# Shaping an antibody against a MORN repeat protein

The target is a MORN repeat variant from Salipaludibacillus aurantiacus, possibly just one domain of it. The binding site spans strands and neighbouring loops.

Target sequence: MVKYNVVKIEYHDKNGKKIKFDCQDVELFDNTPEYTGYWSAERVTYKDFRLTEKNRSQFIFYTDQHIRLEGRGAVQSNGQNGYSIIGEGELVRK

Starting antibody Fv: VH: EVQLVESGGGLVQPGGSLRLSCAASGFSFLAADDHWVRQAPGKGLEWVAVVKWFSGKTNYADSVKGRFTISADTSKNTAYLQMNSLRAEDTAVYYCSRLVLQGGRLETYWGQGTLVTVSS VL: DIQMTQSPSSLSASVGDRVTITCRASQDIGGRLAWYQQKPGKAPKLLIYSASKRQSGVPSRFSGSRSGTDFTLTISSLQPEDFATYYCQQDMGGSTPSTFGQGTKVEIK

Backbone model:
Amino acid sequence: MVKYNVVKIEYHDKNGKKIKFDCQDVELFDNTPEYTGYWSAERVTYKDFRLTEKNRSQFIFYTDQHIRLEGRGAVQSNGQNGYSIIGEGELVRK
Amino acid sequence: EVQLVESGGGLVQPGGSLRLSCAASGFSFLAADDHWVRQAPGKGLEWVAVVKWFSGKTNYADSVKGRFTISADTSKNTAYLQMNSLRAEDTAVYYCSRLVLQGGRLETYWGQGTLVTVSS
Amino acid sequence: DIQMTQSPSSLSASVGDRVTITCRASQDIGGRLAWYQQKPGKAPKLLIYSASKRQSGVPSRFSGSRSGTDFTLTISSLQPEDFATYYCQQDMGGSTPSTFGQGTKVEIK
Repeated sequence: MVKYNVVKIEYHDKNGKKIKFDCQDVELFDNTPEYTGYWSAERVTYKDFRLTEKNRSQFIFYTDQHIRLEGRGAVQSNGQNGYSIIGEGELVRK
Repeated sequence: EVQLVESGGGLVQPGGSLRLSCAASGFSFLAADDHWVRQAPGKGLEWVAVVKWFSGKTNYADSVKGRFTISADTSKNTAYLQMNSLRAEDTAVYYCSRLVLQGGRLETYWGQGTLVTVSS
Repeated sequence: DIQMTQSPSSLSASVGDRVTITCRASQDIGGRLAWYQQKPGKAPKLLIYSASKRQSGVPSRFSGSRSGTDFTLTISSLQPEDFATYYCQQDMGGSTPSTFGQGTKVEIK
């Protein structure tokens, strides 16, 4: 399992509008190589995620190590801890 | 606390049908793979089927292909196994096993099983 | 299909013995192998995942190892609560359908 600190997230909402926002205390977990395709971003607090909850999107993660990662995922509420972005398939380093 | 509960087992005649359910509480869920694993009396574990909740992709053991259908309803936090054309050799305890990505970690949960008896 | 060949099918051992159970995959599965313990009337309990990683709460006397397609579960000092049946499994988190070994029943001598 590899962990990244995420500083920015980019995706397109259900209307196709590009959304890009800064992150604080967001961690991206990638269970490669044993479990390729099982990744999540945790503690995402972007308020408009309620509009994308359970919908699939392509997400771009910008890390504090200047690594860019991309993958398809969906947003899930974690109640008081904000949101998770749950991966569907491979997380690709760009 | 995370728990899986199977239901829907029982006694059924050969050629009959049953639908098993695997309901969960205590965890959040878009990154689940749901498996059914069965164990005939006095025998070992036999993997039966998987559904990947996110993609909807499924796979089946050869022994059940064409007769069993696995599905998931994410809105109900529940997976199902539809069993048709049941045979005596399908008699087993059926376990739900779920692989969950939670907090960045992969965790495996098992239910306690539900007995299916196929007999005249 | 990936076949998991597990041996022995049963063994008898005393408390304090070192127990070794082996499993061979019919093709390369990487490290995607799990070990389960099952007691009568109970659901299987995960012991080892990724070939060698202990699940939380599993005693340190349980260890797993891999050499190519050969996998080993070792119990370094058998305890009374370890009498059970053990299964290897091609891990359910892989991209292909899962398969189990035939099981190994560990009995008290």

All structures and outcomes here come from computation, not from experiments. H: and L: mark the antibody's heavy and light chains, each numbered sequentially, while target residues have no prefix. Each candidate modifies the baseline, the best design so far, and its substitutions carry forward only if it becomes the new baseline.

## Candidate 1

The substitutions are D to V at position H:33, F to L at H:54, L to I at H:101 and D to N at L:91. Initially, H:D33 hydrogen-bonds to Y38, H:F54 covers A74 and I86 through E88, H:L101 touches Y38 through S40, and L:D91 has no steady partner.

Predicted binding is improved, making this the baseline. H:V33 packs against Y38, H:L54 adds packing against R56, H:I101 meets N31, Y35 and Y38, and L:N91 reaches Y35. Nonpolar contact around the tyrosines may help, though no substitution is isolated.

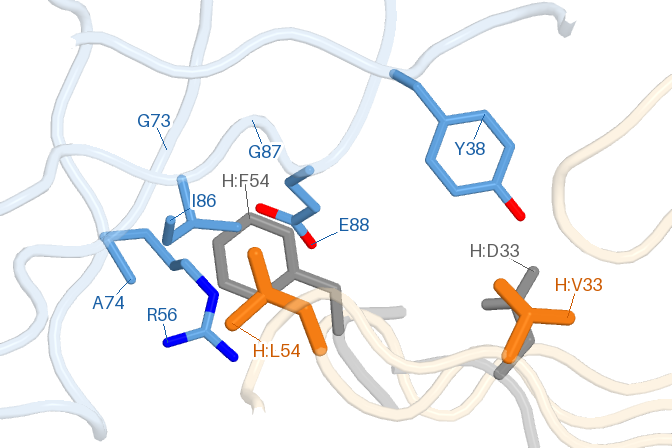
F to L at H:54 and D to V at H:33 near Y38, R56 and I86, with old side chains gray, new ones orange and target residues blue. These views use one predicted model apiece and draw its polar contacts as dashes; the text follows the consensus of the predictions, so the two can differ.

## Candidate 2

L changes to I at both H:54 and H:106. H:L54 touches R56, A74, I86 and E88, while H:L106 touches Y35.

Predicted affinity increases, and this becomes the baseline. H:I54 keeps I86, E88 and a backbone hydrogen bond to R56, and H:I106 keeps Y35. The contacts do not explain the gain.

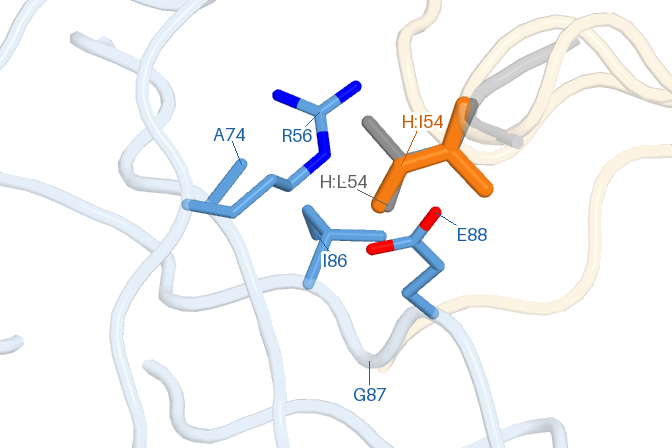
L to I at H:54, beside R56, I86 and E88.

## Candidate 3

I to L at position H:54 accompanies L to I at H:99. H:I54 rests against I86 and E88; H:L99 has no consistent contact.

Predicted affinity is lower. H:L54 regains packing with R56 and A74, and H:I99 grazes Y35, so added contact is no guarantee of improvement.

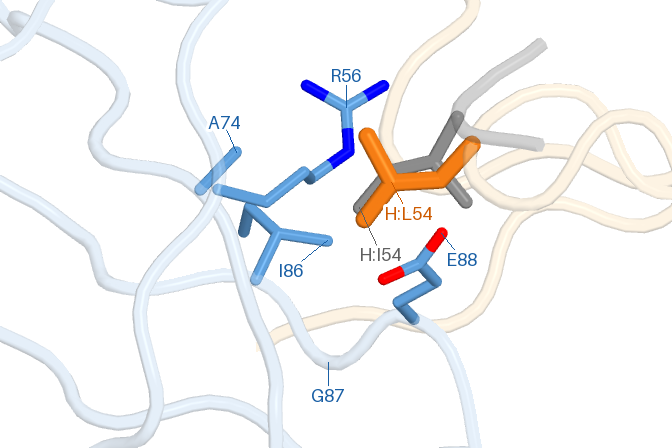
I to L at H:54, beside R56, A74 and I86.

## Candidate 4

This combines K to R at H:52, Q to N at H:102, G to E at H:104 and G to S at L:94. H:K52 and L:G94 contact Y38, H:Q102 hydrogen-bonds to E42 and S84, and H:G104 brushes M1 and F29.

The set is predicted to diminish binding. H:R52 bonds to the G37 and G87 backbones and H:E104 packs against M1 and F29, but H:N102 and L:S94 lose their hydrogen bonds. Asparagine may be too short to replace glutamine.

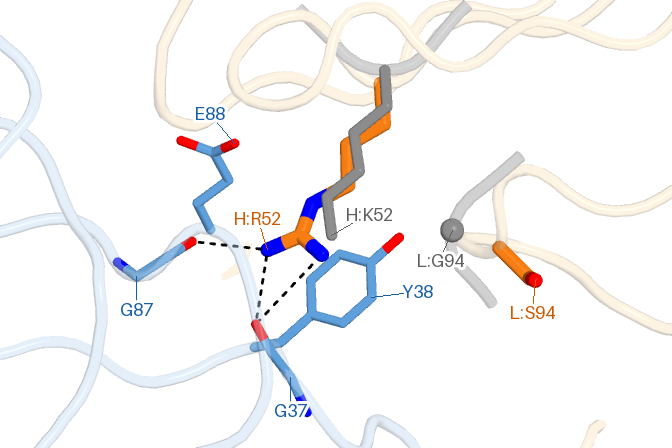
K to R at H:52 and G to S at L:94, near G37, Y38 and G87.

## Candidate 5

I to L at position H:54 joins I to N at H:101. The former isoleucine touches I86 and E88, the latter N31, Y35 and Y38.

Predicted binding is greatly reduced. H:N101 hydrogen-bonds to S40 and the antibody shifts. A polar amide probably replaces nonpolar packing against the tyrosines poorly.

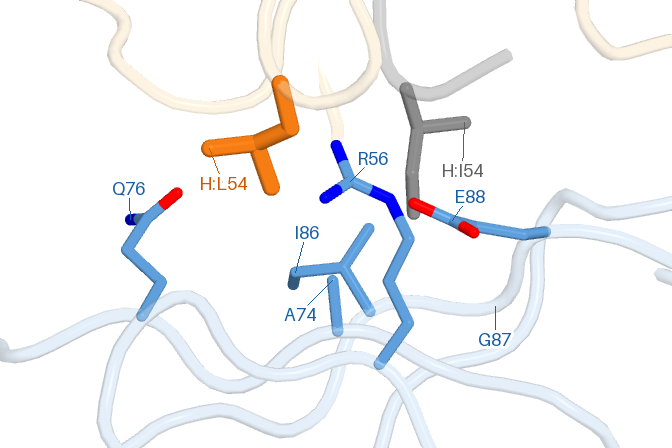
I to L at H:54, with R56, I86 and E88.

## Candidate 6

The substitutions are L to Y at H:30, V to I at H:33, I to K at H:54 and G to E at H:103. H:L30 and H:I54 share I86, H:V33 touches Y38, and the H:G103 backbone bonds to S40 and E42.

Predicted affinity is far lower, and no reliable binding geometry emerges. Placing glutamate near E42 could cause repulsion.

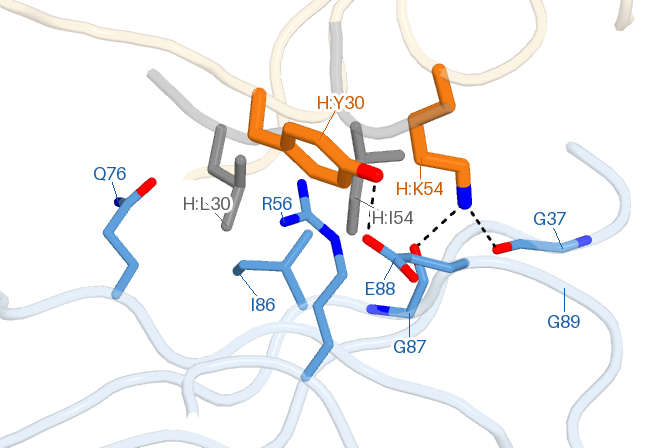
I to K at H:54 and L to Y at H:30, near R56, Q76 and I86.

## Candidate 7

S to N at position H:28 comes with K to S at H:52. H:S28 skims Q76, and H:K52 lies against Y38.

The pair is predicted to destabilize the complex strongly. H:N28 packs against Q76 and H:S52 bonds to E88, but the antibody moves and H:L30 loses its packing. Lysine's long chain may help maintain the orientation.

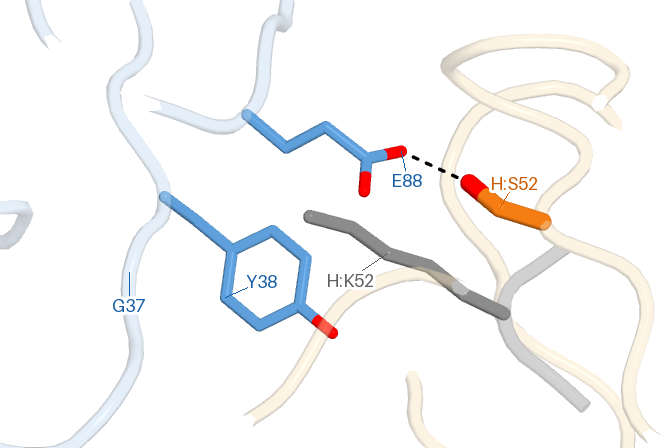
K to S at H:52, with G37, Y38 and E88.

## Candidate 8

This tries K to P at H:52, S to N at H:55, G to F at H:103 and R to S at L:32. The original residues contact Y38, E88, S40/E42 and P33, respectively.

Predicted affinity decreases sharply, leaving the antibody's placement uncertain. Proline could distort its loop, or phenylalanine could crowd the target.

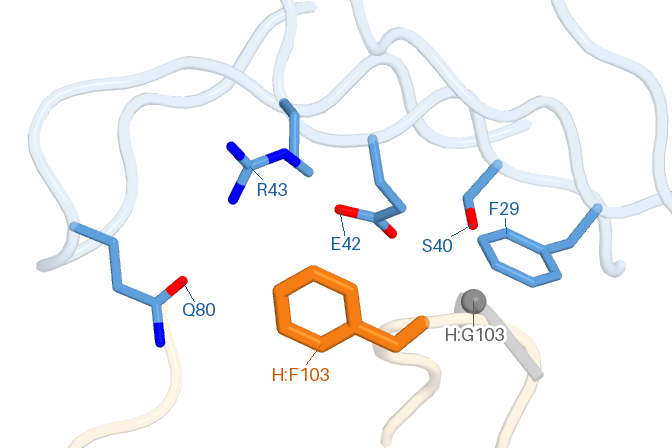
G to F at H:103, near F29, S40 and E42.

## Candidate 9

L to Y at position H:30 is paired with G to A at H:103. H:L30 sits against Q76 and I86, while H:G103 bonds to S40 and E42.

Predicted binding is reduced. H:Y30 makes only glancing contacts, and H:A103 packs against F29 and E42 but keeps only the S40 bond. Both replacements may be too bulky.

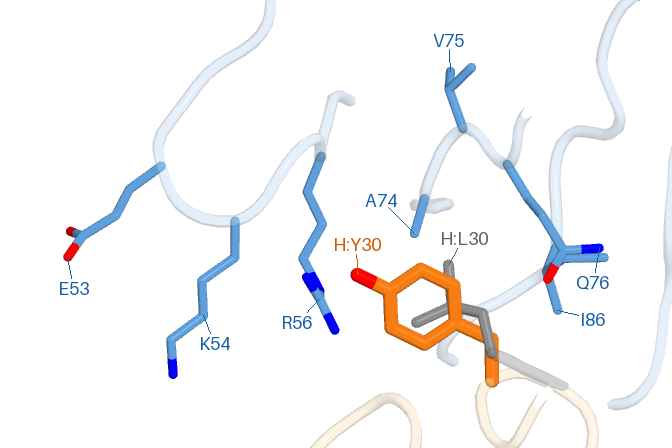
L to Y at H:30, near K54, R56, Q76 and I86.

## Candidate 10

Here I changes to F at H:101 and G to R at H:103. H:I101 touches N31, Y35 and Y38; H:G103 bonds to S40 and E42.

These are predicted to diminish binding substantially. H:F101 trades Y35 for W39 and S40. H:R103 forms a salt bridge with E27, but loses the backbone bonds and approaches positively charged R43, costs that may outweigh it.

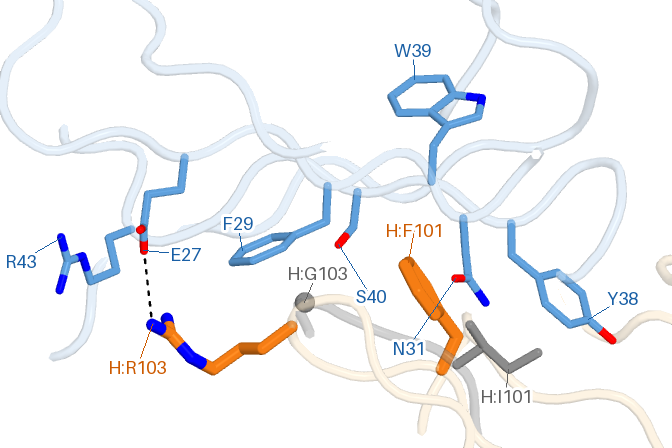
I to F at H:101 and G to R at H:103, with E27, Y38 and R43.

## Candidate 11

G to L at position H:103 accompanies R to K at L:32. The glycine bonds to S40 and E42, the arginine to the P33 backbone.

Predicted affinity is much lower. L:K32 keeps P33 and adds T32, whereas H:L103 merely rests against E42. The missing backbone bonds are the likelier cause.

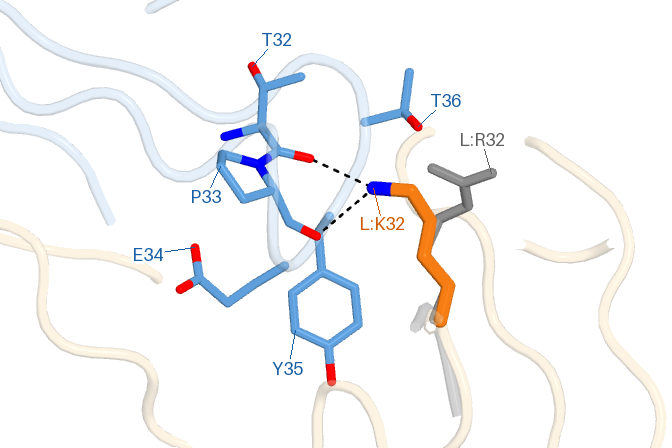
R to K at L:32 near T32 and P33, with the old binder overlaid on the new pose.

## Candidate 12

F becomes L at H:29, and I becomes G at H:101. H:F29 brushes Q76, while H:I101 packs against N31, Y35 and Y38.

A large decrease in predicted affinity follows. H:L29 has no lasting contact, and H:G101 only grazes N31 and Y38. Removing the isoleucine side chain probably leaves a gap.

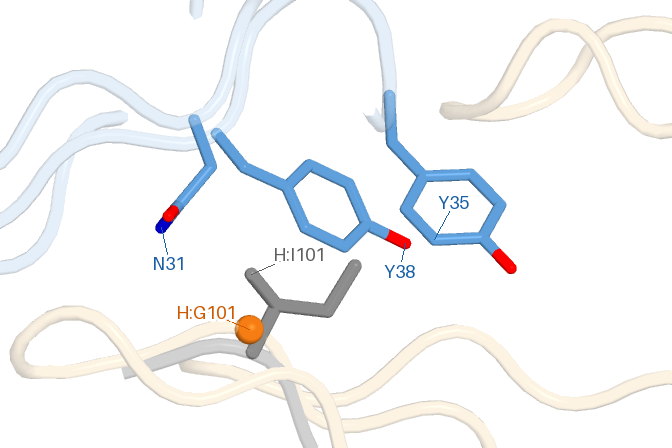
I to G at H:101, beside N31, Y35 and Y38.

## Candidate 13

K to I at position H:52 joins R to H at L:32. The lysine touches Y38, and the arginine bonds to P33.

Predicted binding is severely reduced. Both replacements have less reach, but without a dependable structure the cause stays unclear.

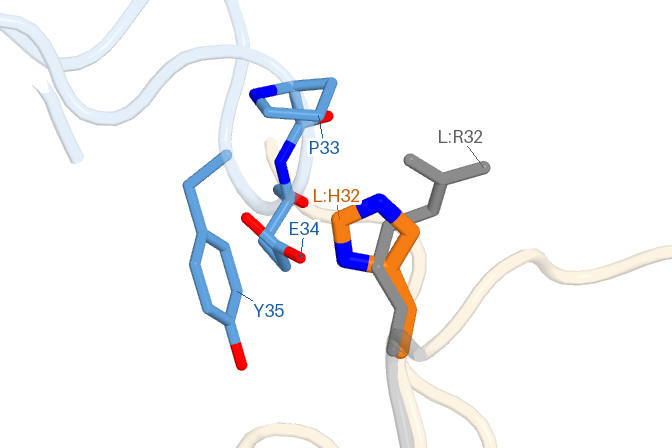
R to H at L:32 near P33, E34 and Y35, with the variant overlaid on the earlier pose.

## Candidate 14

The substitutions are A to P at H:31 and G to T at H:103. H:A31 touches I86; H:G103 bonds to S40 and E42.

Together they are predicted to destabilize the complex greatly. The antibody shifts, H:P31 leaves I86, and H:T103 scarcely reaches E42. Both replacements restrict the backbone, possibly disfavoring the baseline's loop shapes.

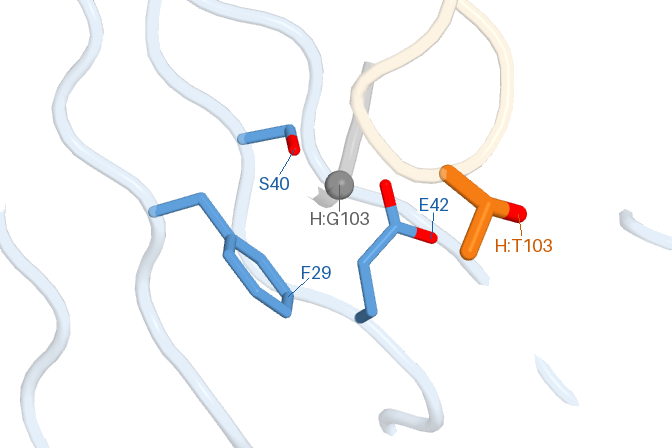
G to T at H:103, with F29, S40 and E42.

## Candidate 15

K to N at position H:52 comes with Q to R at H:102. H:K52 touches Y38, and H:Q102 bonds to E42 and S84.

Predicted affinity decreases steeply. In a shifted pose, H:N52 skims Y38 and H:R102 finds no steady partner. Opposite charge alone seems insufficient to pair arginine with E42.

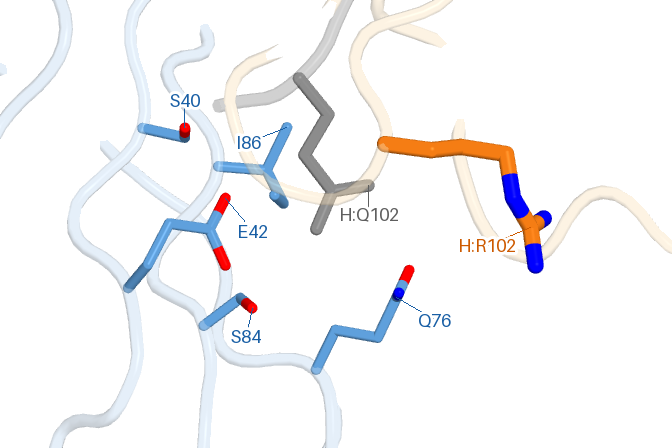
Q to R at H:102, near E42, S84 and I86.

## Candidate 16

This combines L to P at H:30, I to V at H:101, S to G at L:50 and G to A at L:94. H:L30 contacts Q76 and I86, H:I101 and L:G94 share Y38, and L:S50 brushes E34 and Y35.

Predicted binding is markedly reduced, with no trustworthy placement. Proline might disrupt the backbone bond to Q76, but the effects cannot be separated.

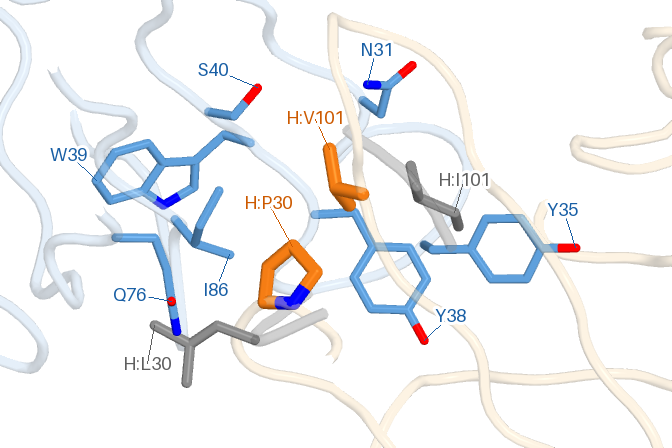
L to P at H:30 and I to V at H:101, near Y35, Y38 and Q76.

## What this target wants

Candidate 2 is the overall best, with far higher predicted affinity than the start. It carries H:V33, H:I54, H:I101, H:I106 and L:N91.

Final sequence: VH: EVQLVESGGGLVQPGGSLRLSCAASGFSFLAAVDHWVRQAPGKGLEWVAVVKWISGKTNYADSVKGRFTISADTSKNTAYLQMNSLRAEDTAVYYCSRLVIQGGRIETYWGQGTLVTVSS VL: DIQMTQSPSSLSASVGDRVTITCRASQDIGGRLAWYQQKPGKAPKLLIYSASKRQSGVPSRFSGSRSGTDFTLTISSLQPEDFATYYCQQNMGGSTPSTFGQGTKVEIK

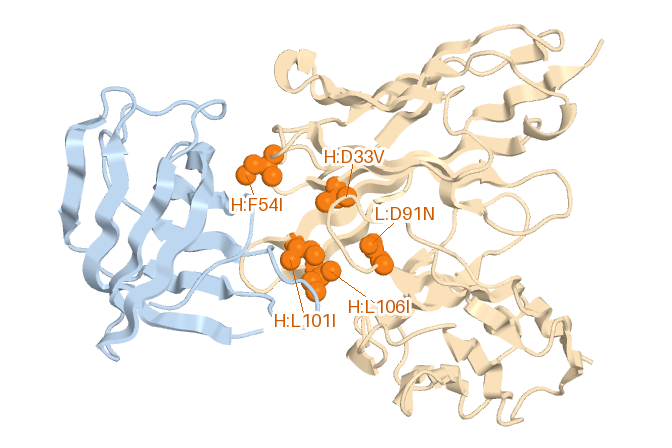
The final complex, with the target pale blue, the binder pale orange and side chains that differ from the start as orange spheres.

The predictions favor medium-sized aliphatic side chains: H:V33, H:I101 and H:I106 around Y35 and Y38, and H:L30 and H:I54 against I86. They also favor keeping glycine at H:103 for backbone bonds to S40 and E42, and glutamine at H:102 to reach E42 and S84. The long side chains of H:K52 and L:R32 reach Y38 and P33, while L:G94 offers Y38 a backbone bond.

Because substitutions always come in groups, individual preferences remain inferences. Still, the predictions argue against adding a side chain at H:103, replacing H:K52 or H:Q102, putting polar, aromatic or smaller residues at H:101, or introducing proline at H:30 or H:31.